Designing a nanobody against a Dam methyltransferase

The target is a putative DNA N-6-adenine-methyltransferase (Dam): MNVHFSSDKQTWETPQDLFDKLNDIFNFNLDACAEHDTAKVKKYFTIDDNALIQDWIGSVWCNPPYNREQIKFIEKALNESLKHKSTVVLLIPARPETKVWQNVIFKSASQICFIKGRLKFGNSKYNAPFPSALIVFGKHIDLSEFGFCVY

The starting binder is a nanobody: QVQLVESGGGSVQAGGSLRLSCAASGQIDSIDAMGWFRQAPGKEREGVAALNIFAGFTYYADSVKGRFTVSLDNAKNTVYLQMNSLKPEDTALYYCAALKVTGYGGRHTMTVDYWGQGTQVTVSA

Structure prediction before any mutation:
Amino acid sequence: MNVHFSSDKQTWETPQDLFDKLNDIFNFNLDACAEHDTAKVKKYFTIDDNALIQDWIGSVWCNPPYNREQIKFIEKALNESLKHKSTVVLLIPARPETKVWQNVIFKSASQICFIKGRLKFGNSKYNAPFPSALIVFGKHIDLSEFGFCVY
Amino acid sequence: QVQLVESGGGSVQAGGSLRLSCAASGQIDSIDAMGWFRQAPGKEREGVAALNIFAGFTYYADSVKGRFTVSLDNAKNTVYLQMNSLKPEDTALYYCAALKVTGYGGRHTMTVDYWGQGTQVTVSA
């Protein structure tokens, strides 16, 4: 589905089939960025919990906001992986030219996977209008089934 | 508050080109995306093109793909719409919009937060 521009509100959601495949690998125990009706894991943080001040312990799924606050979540994910020896898996837009990619992600990630093709959000017939990447802090793992991986 | 000022509208013959501009001012740090909507007489307002400032990607309505290009000048806080190969059906009042992207991982929402006053584009056969 193309993003509908016929209204002043556009909504898209994380693909469930992508999450399910990753969960078979990572067995997530925390969804760091969720809403009550979209949470992928039994334990989750909403905006009211403020994930940035919480402990992220274990195996963590994080699909952070797609706005300028995303950088804070990327930095938090790294810090939590080091502090608690947690595994954190993020789904973010592929923006390798940006400062956070150059200064944090490429320097510190255990795995980067540029997802092949474009993700389908929700029940869309059409792909998302942007390329996506998986970022893993705190665990070396083969994600080549999802796309082109960089270590 | 954010103020949006459009310019560049006018009349042109089919096959011609126009470039719309939209300058943003005020509390612009709160803007996550900027875009263009249009409304033809007797029709609902529709999205034309948008650029997510953070993610750096663009959206286009199917009816304008390959003909229109949206771009941003960060230094001037100005979004542009280059309209080429114009058709009579492109005739409309064109509005600039400033958008916010909210929500968390399971759901992301892009919402128009501010509208411009509109600039008329008229394409004659």

The site spans the target's N-terminal stretch, a patch around Cys33, Ile47 and Phe73, the Pro65 to Arg68 loop, and Pro129 and Phe130. Numbering runs sequentially along each chain, without an antibody scheme. Every structure and binding effect here is computed, not measured. Each variant mutates the baseline, the best binder so far.

1. Do tyrosine 59 to aspartate, lysine 100 to threonine and methionine 110 to tyrosine make a better binder? Yes, the prediction improves, and this becomes the baseline. The pose shifts. In CDR3, Met110 lay against the target's Gln10 and Trp12, whereas Tyr110 pairs backbones with target Val3 and packs on Phe5. In CDR2, position 59 moves from target Pro129 to Phe5, while position 100 makes no lasting contact either way. The new grip on the N-terminus may explain the gain.

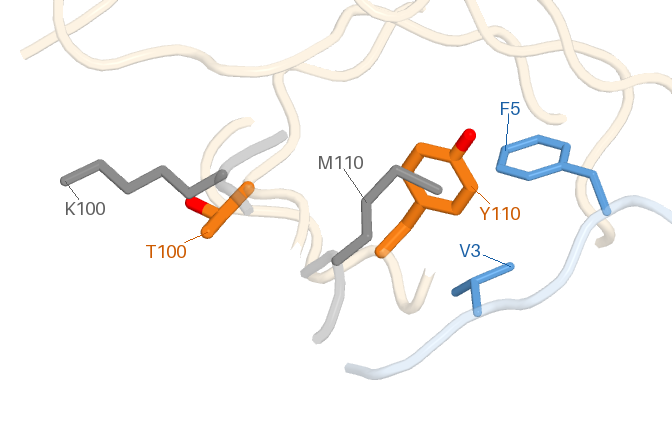
Methionine 110 to tyrosine and lysine 100 to threonine by target Val3 and Phe5, with the old binder overlaid on the new pose (old side chains gray, new orange, target blue). Only one of the repeated predictions is pictured each time, with dashes for its possible hydrogen bonds; the discussion ignores those that don't recur across predictions.

2. Is glycine 56 to phenylalanine with tyrosine 104 to tryptophan worth pursuing? No, predicted binding is far worse. Tyr104 in CDR3 nestles among the target's Cys33, Ile47, Pro65 and Phe73 and hydrogen-bonds to the Ala51 backbone. Tryptophan loses that bond and the Pro65 contact, perhaps through its bulk. Phe56 in CDR2 reaches target Arg95 and could also be responsible.

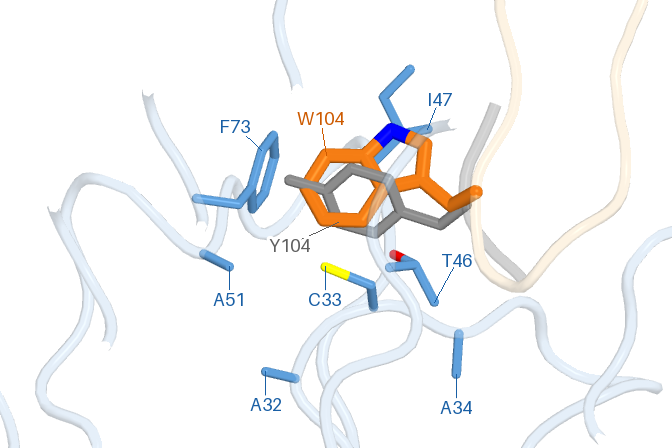
Tyrosine 104 to tryptophan among target Cys33, Ile47, Ala51 and Phe73.

3. Do alanine 55 to tyrosine, histidine 108 to alanine and tyrosine 110 to valine strengthen or weaken the complex? They are predicted to weaken it greatly, leaving no reliable pose. In the baseline, Ala55 rests on target Tyr66 and Phe130, His108 on Trp12, and Tyr110 on Phe5. Crowding the first spot and stripping rings from the others are both plausible costs.

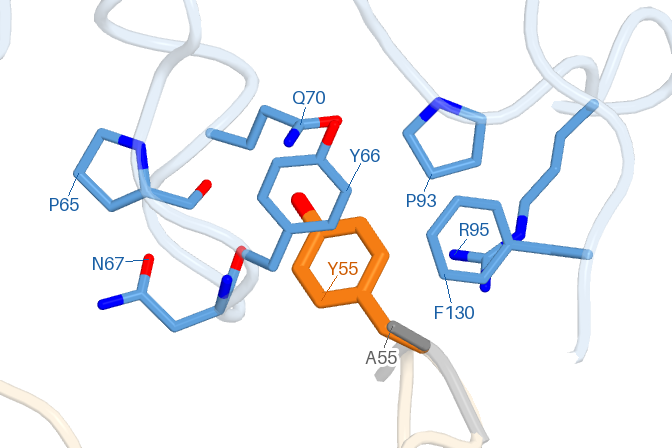
Alanine 55 to tyrosine, overlaid on the earlier pose near target Tyr66, Arg95 and Phe130.

4. Do isoleucine 31 to arginine and threonine 111 to tyrosine improve the binder? No, the two designs are predicted to be on par, so the baseline stays. Position 31 in CDR1 only grazes target Arg68 either way. Tyr111 trades a hydrogen bond to target Asn2 for packing against it, possibly an even exchange.

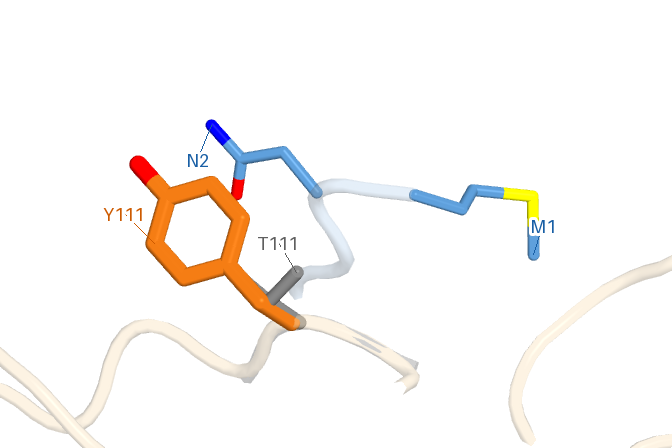
Threonine 111 to tyrosine beside target Met1 and Asn2.

5. Should we pursue serine 30 to tyrosine with alanine 50 to glycine? No, modelled binding drops sharply. Tyr30 keeps its backbone hydrogen bond to target Arg68 and adds packing, but Gly50 lacks the methyl group that met target Phe5. The binder's Tyr104 also loses its bond to target Ala51, so the damage may extend beyond the mutated sites.

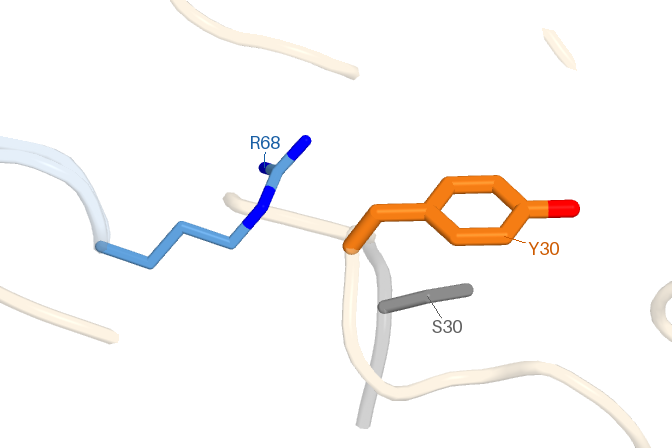
Serine 30 to tyrosine beside target Arg68.

6. What do phenylalanine 54 to glycine and valine 101 to leucine do to the complex? They weaken it severely in the prediction, and no convincing pose emerges. Phe54 lay along the target's Tyr66, Asn67, Arg68 and Gln70, a surface glycine cannot cover. Leucine might also disturb the backbone bond from Val101 to target Asn67.

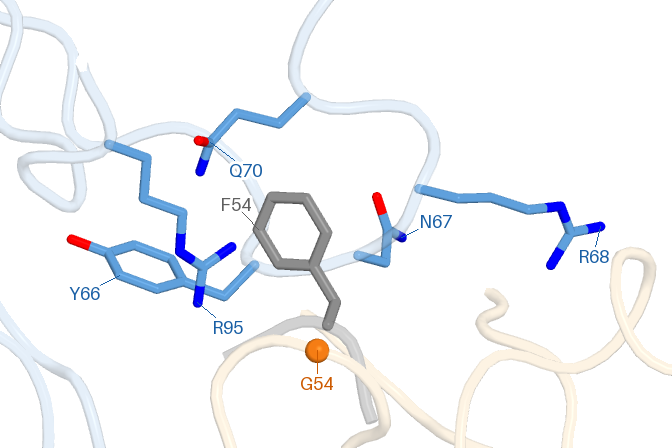
Phenylalanine 54 to glycine, overlaid on the earlier pose by target Tyr66, Asn67 and Gln70.

7. Is the binder better with aspartate 29 to serine, glycine 106 to tryptophan and threonine 111 to alanine? No, it is predicted to be much poorer, with its placement uncertain. Gly106 paired backbones with target Trp12, where a bulky ring may not fit. Alanine cannot make Thr111's side-chain bond to target Asn2, while Asp29 only skimmed target Arg68.

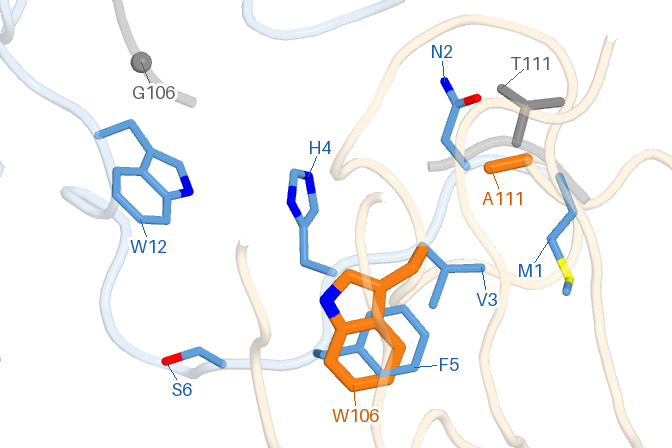
Threonine 111 to alanine and glycine 106 to tryptophan, overlaid on the earlier pose near target Asn2 and Trp12.

8. Is isoleucine 28 to threonine with isoleucine 31 to methionine worth pursuing? Yes, it is predicted to bind better, and both mutations join the baseline. Before and after, position 28 has no stable target contact and position 31 just brushes target Arg68. The contacts do not explain this gain.

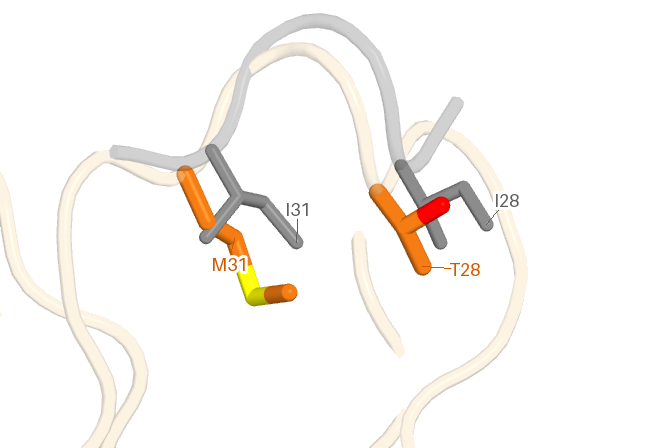
Isoleucine 31 to methionine and isoleucine 28 to threonine, with no target residue close enough to draw.

9. Do aspartate 32 to glutamine and threonine 102 to serine tighten or loosen the complex? They loosen it in the model. Asp32 in CDR1 formed a salt bridge with target Arg68 and a hydrogen bond to its backbone, and neutral glutamine keeps neither. Position 102 stays marginal, making the lost aspartate the likelier cause.

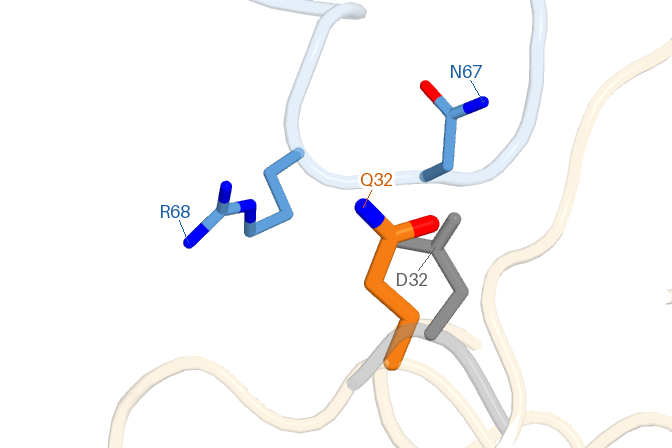
Aspartate 32 to glutamine beside target Asn67 and Arg68.

10. Do glycine 56 to asparagine, arginine 107 to lysine and threonine 109 to isoleucine beat the baseline? No, predicted binding is far poorer. Two light contacts firm up: Lys107 forms a salt bridge with target Asp37, and Ile109 packs on target Asn2. However, the binder's Ala55 and Phe57 both lose target Tyr66, perhaps because a side chain between them reshapes CDR2.

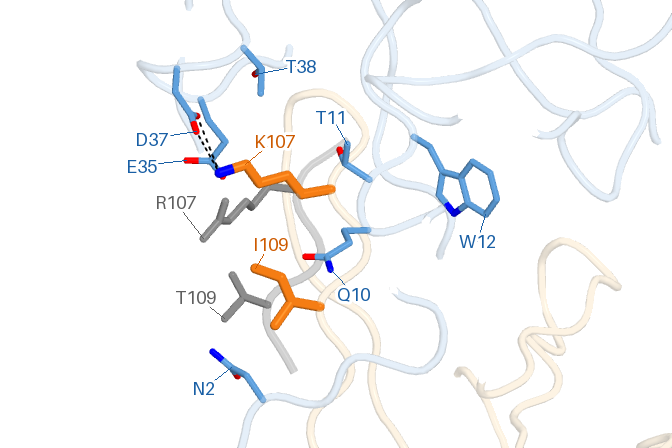
Arginine 107 to lysine and threonine 109 to isoleucine near target Asn2, Glu35 and Asp37.

11. Is tyrosine 104 to serine with arginine 107 to glutamine a useful direction? No, the prediction is much worse and offers no trustworthy pose. Serine keeps a hydroxyl but cannot fill the ring's largely nonpolar pocket. That probably matters more than replacing Arg107, which touched the target only lightly.

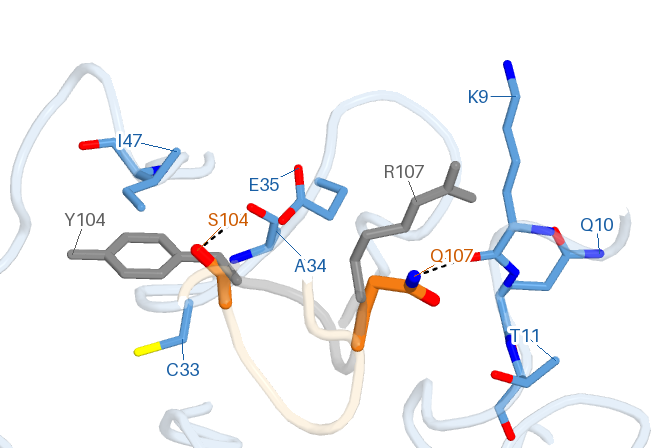
Tyrosine 104 to serine and arginine 107 to glutamine near target Cys33, Glu35 and Ile47.

12. Do aspartate 59 to tyrosine and tyrosine 104 to tryptophan strengthen or weaken the complex? They weaken the modelled complex greatly. Tyr59 keeps target Gln10 but loses Phe5. Trp104 retains most pocket contacts, yet bonds to the backbones of target Ala34 and Phe45 instead of Ala51, and neighboring Gly105 loses its bond to target Cys33. Filling the pocket may not be enough.

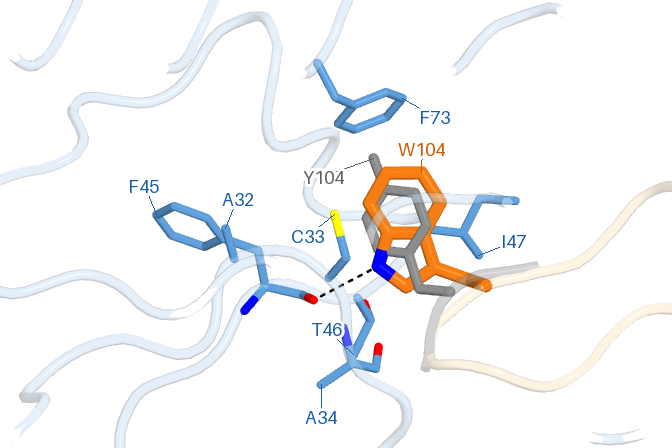
Tyrosine 104 to tryptophan among target Ala34, Phe45, Ile47 and Phe73.

13. Do phenylalanine 54 to methionine and glycine 106 to aspartate give a better binder? No, a far poorer one is predicted. Met54 preserves the ring's contacts, though nearby Ala55 loses target Phe130. Asp106 bonds to target Thr14 and Asn63, but the backbone bonds from positions 105 and 106 to target Cys33 and Trp12 disappear, suggesting this turn needs glycine.

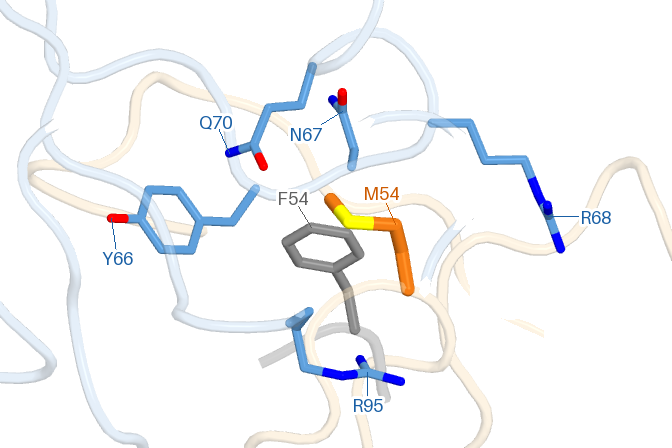
Phenylalanine 54 to methionine beside target Tyr66, Asn67 and Gln70.

14. Is methionine 31 to arginine with glycine 105 to valine worth keeping? No, it is expected to bind worse. Position 31 remains peripheral. Val105 packs on target Trp12, Asn63 and Pro64, but the same two backbone bonds, to Cys33 and Trp12, are lost. The added packing apparently fails to compensate.

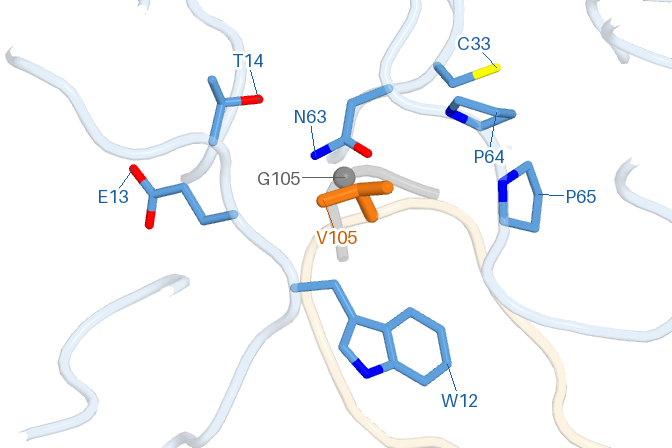
Glycine 105 to valine near target Trp12, Cys33, Asn63 and Pro64.

15. How do alanine 55 to aspartate, phenylalanine 57 to tyrosine and arginine 107 to proline affect the complex? They weaken it substantially in the prediction. Asp55 loses target Tyr66, and Tyr57 loses Tyr66, Phe121 and Phe130, suggesting that polar groups suit this aromatic patch poorly. Pro107 packs on target Thr11 but may distort CDR3, whose bonds to target Cys33 and Ala51 vanish.

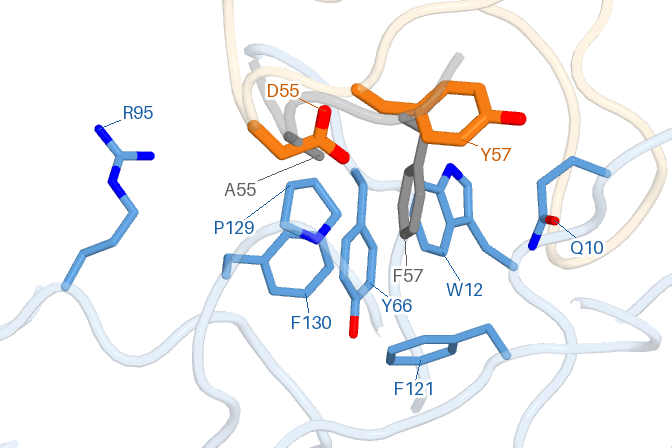
Phenylalanine 57 to tyrosine and alanine 55 to aspartate near target Tyr66, Phe121 and Phe130.

16. Is the version with glycine 103 to alanine and tyrosine 104 to arginine a better binder? No, it is predicted to be far poorer. Ala103 gains packing on target Pro65, but Arg104 keeps only Ile47 of the tyrosine's partners. A flexible, charged side chain seems a poor substitute for the ring.

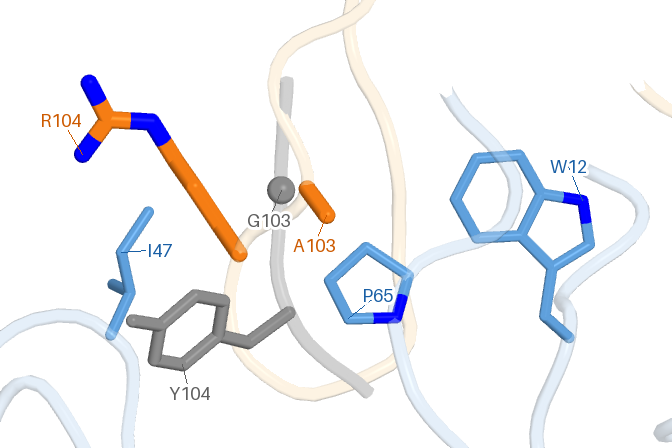
Tyrosine 104 to arginine and glycine 103 to alanine by target Trp12, Ile47 and Pro65, with the old binder overlaid on the new pose.

17. Is valine 101 to isoleucine with glycine 103 to glutamate worth pursuing? Yes, predicted binding improves, and both carry forward. Ile101 keeps the backbone bond to target Asn67 and adds packing on Asn67 and Trp12. Where glycine hardly made contact, Glu103 lies against target Trp12 and Pro65 and hydrogen-bonds to the Tyr66 backbone. Together they appear to fill unused space.

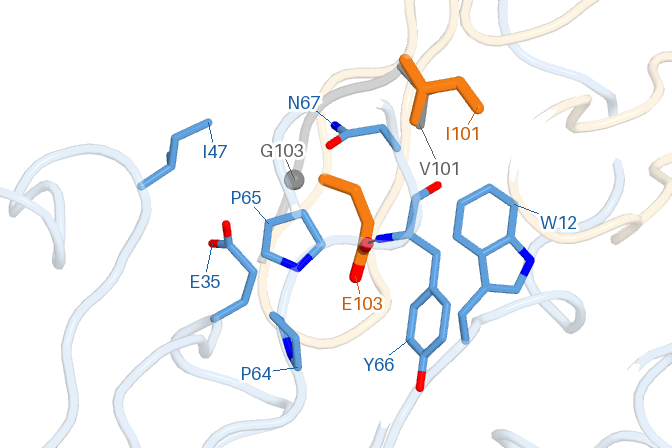
Glycine 103 to glutamate and valine 101 to isoleucine near target Trp12, Pro65, Tyr66 and Asn67.

18. Do glycine 56 to tryptophan, phenylalanine 57 to leucine and aspartate 59 to asparagine strengthen or weaken the complex? They are predicted to weaken it severely, with no dependable pose. Leucine may not span Phe57's target partners, Trp12, Tyr66, Phe121, Pro129 and Phe130. Tryptophan could crowd CDR2, and asparagine alters a contact with target Phe5.

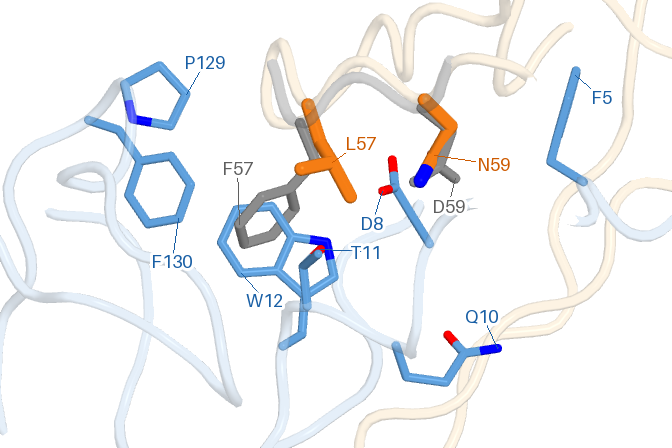
Phenylalanine 57 to leucine and aspartate 59 to asparagine near target Phe5, Trp12 and Phe130.

The best design is variant 17, which includes the mutations from variants 1 and 8. It has a confidently modelled interface and is predicted to bind far better than the start: QVQLVESGGGSVQAGGSLRLSCAASGQTDSMDAMGWFRQAPGKEREGVAALNIFAGFTDYADSVKGRFTVSLDNAKNTVYLQMNSLKPEDTALYYCAALTITEYGGRHTYTVDYWGQGTQVTVSA

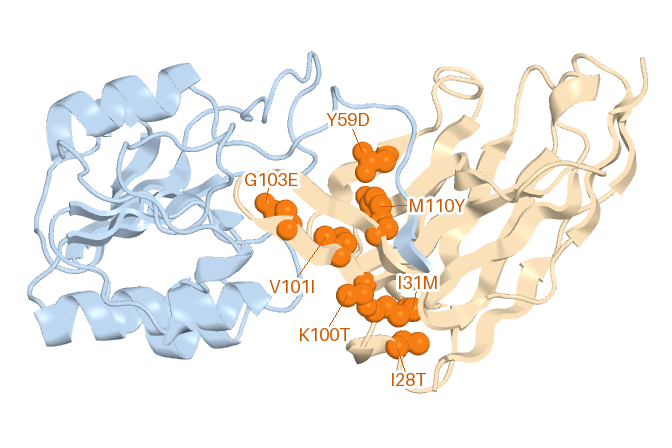
The final complex, with the target pale blue, the binder pale orange and mutated side chains as orange spheres.

So what does this target want? Mutations always came in groups, so single-position preferences are inferences. The predictions favor Tyr104 in the target's Ile47 and Phe73 pocket, followed by Gly105 and Gly106, whose backbones meet target Cys33 and Trp12. They favor Ile101 and Glu103 between target Trp12 and the Pro65 loop, and aromatic Tyr110 on target Phe5. Elsewhere, they favor nonpolar Phe54, Ala55 and Phe57 around target Tyr66, Ala50 against target Phe5, and acidic Asp32 beside target Arg68.

They argue against tryptophan, serine or arginine at binder position 104, side chains at 56, 105 or 106, and added bulk or polarity at 55 and 57. New contacts seem to help most when the existing backbone bonds and aromatic packing survive.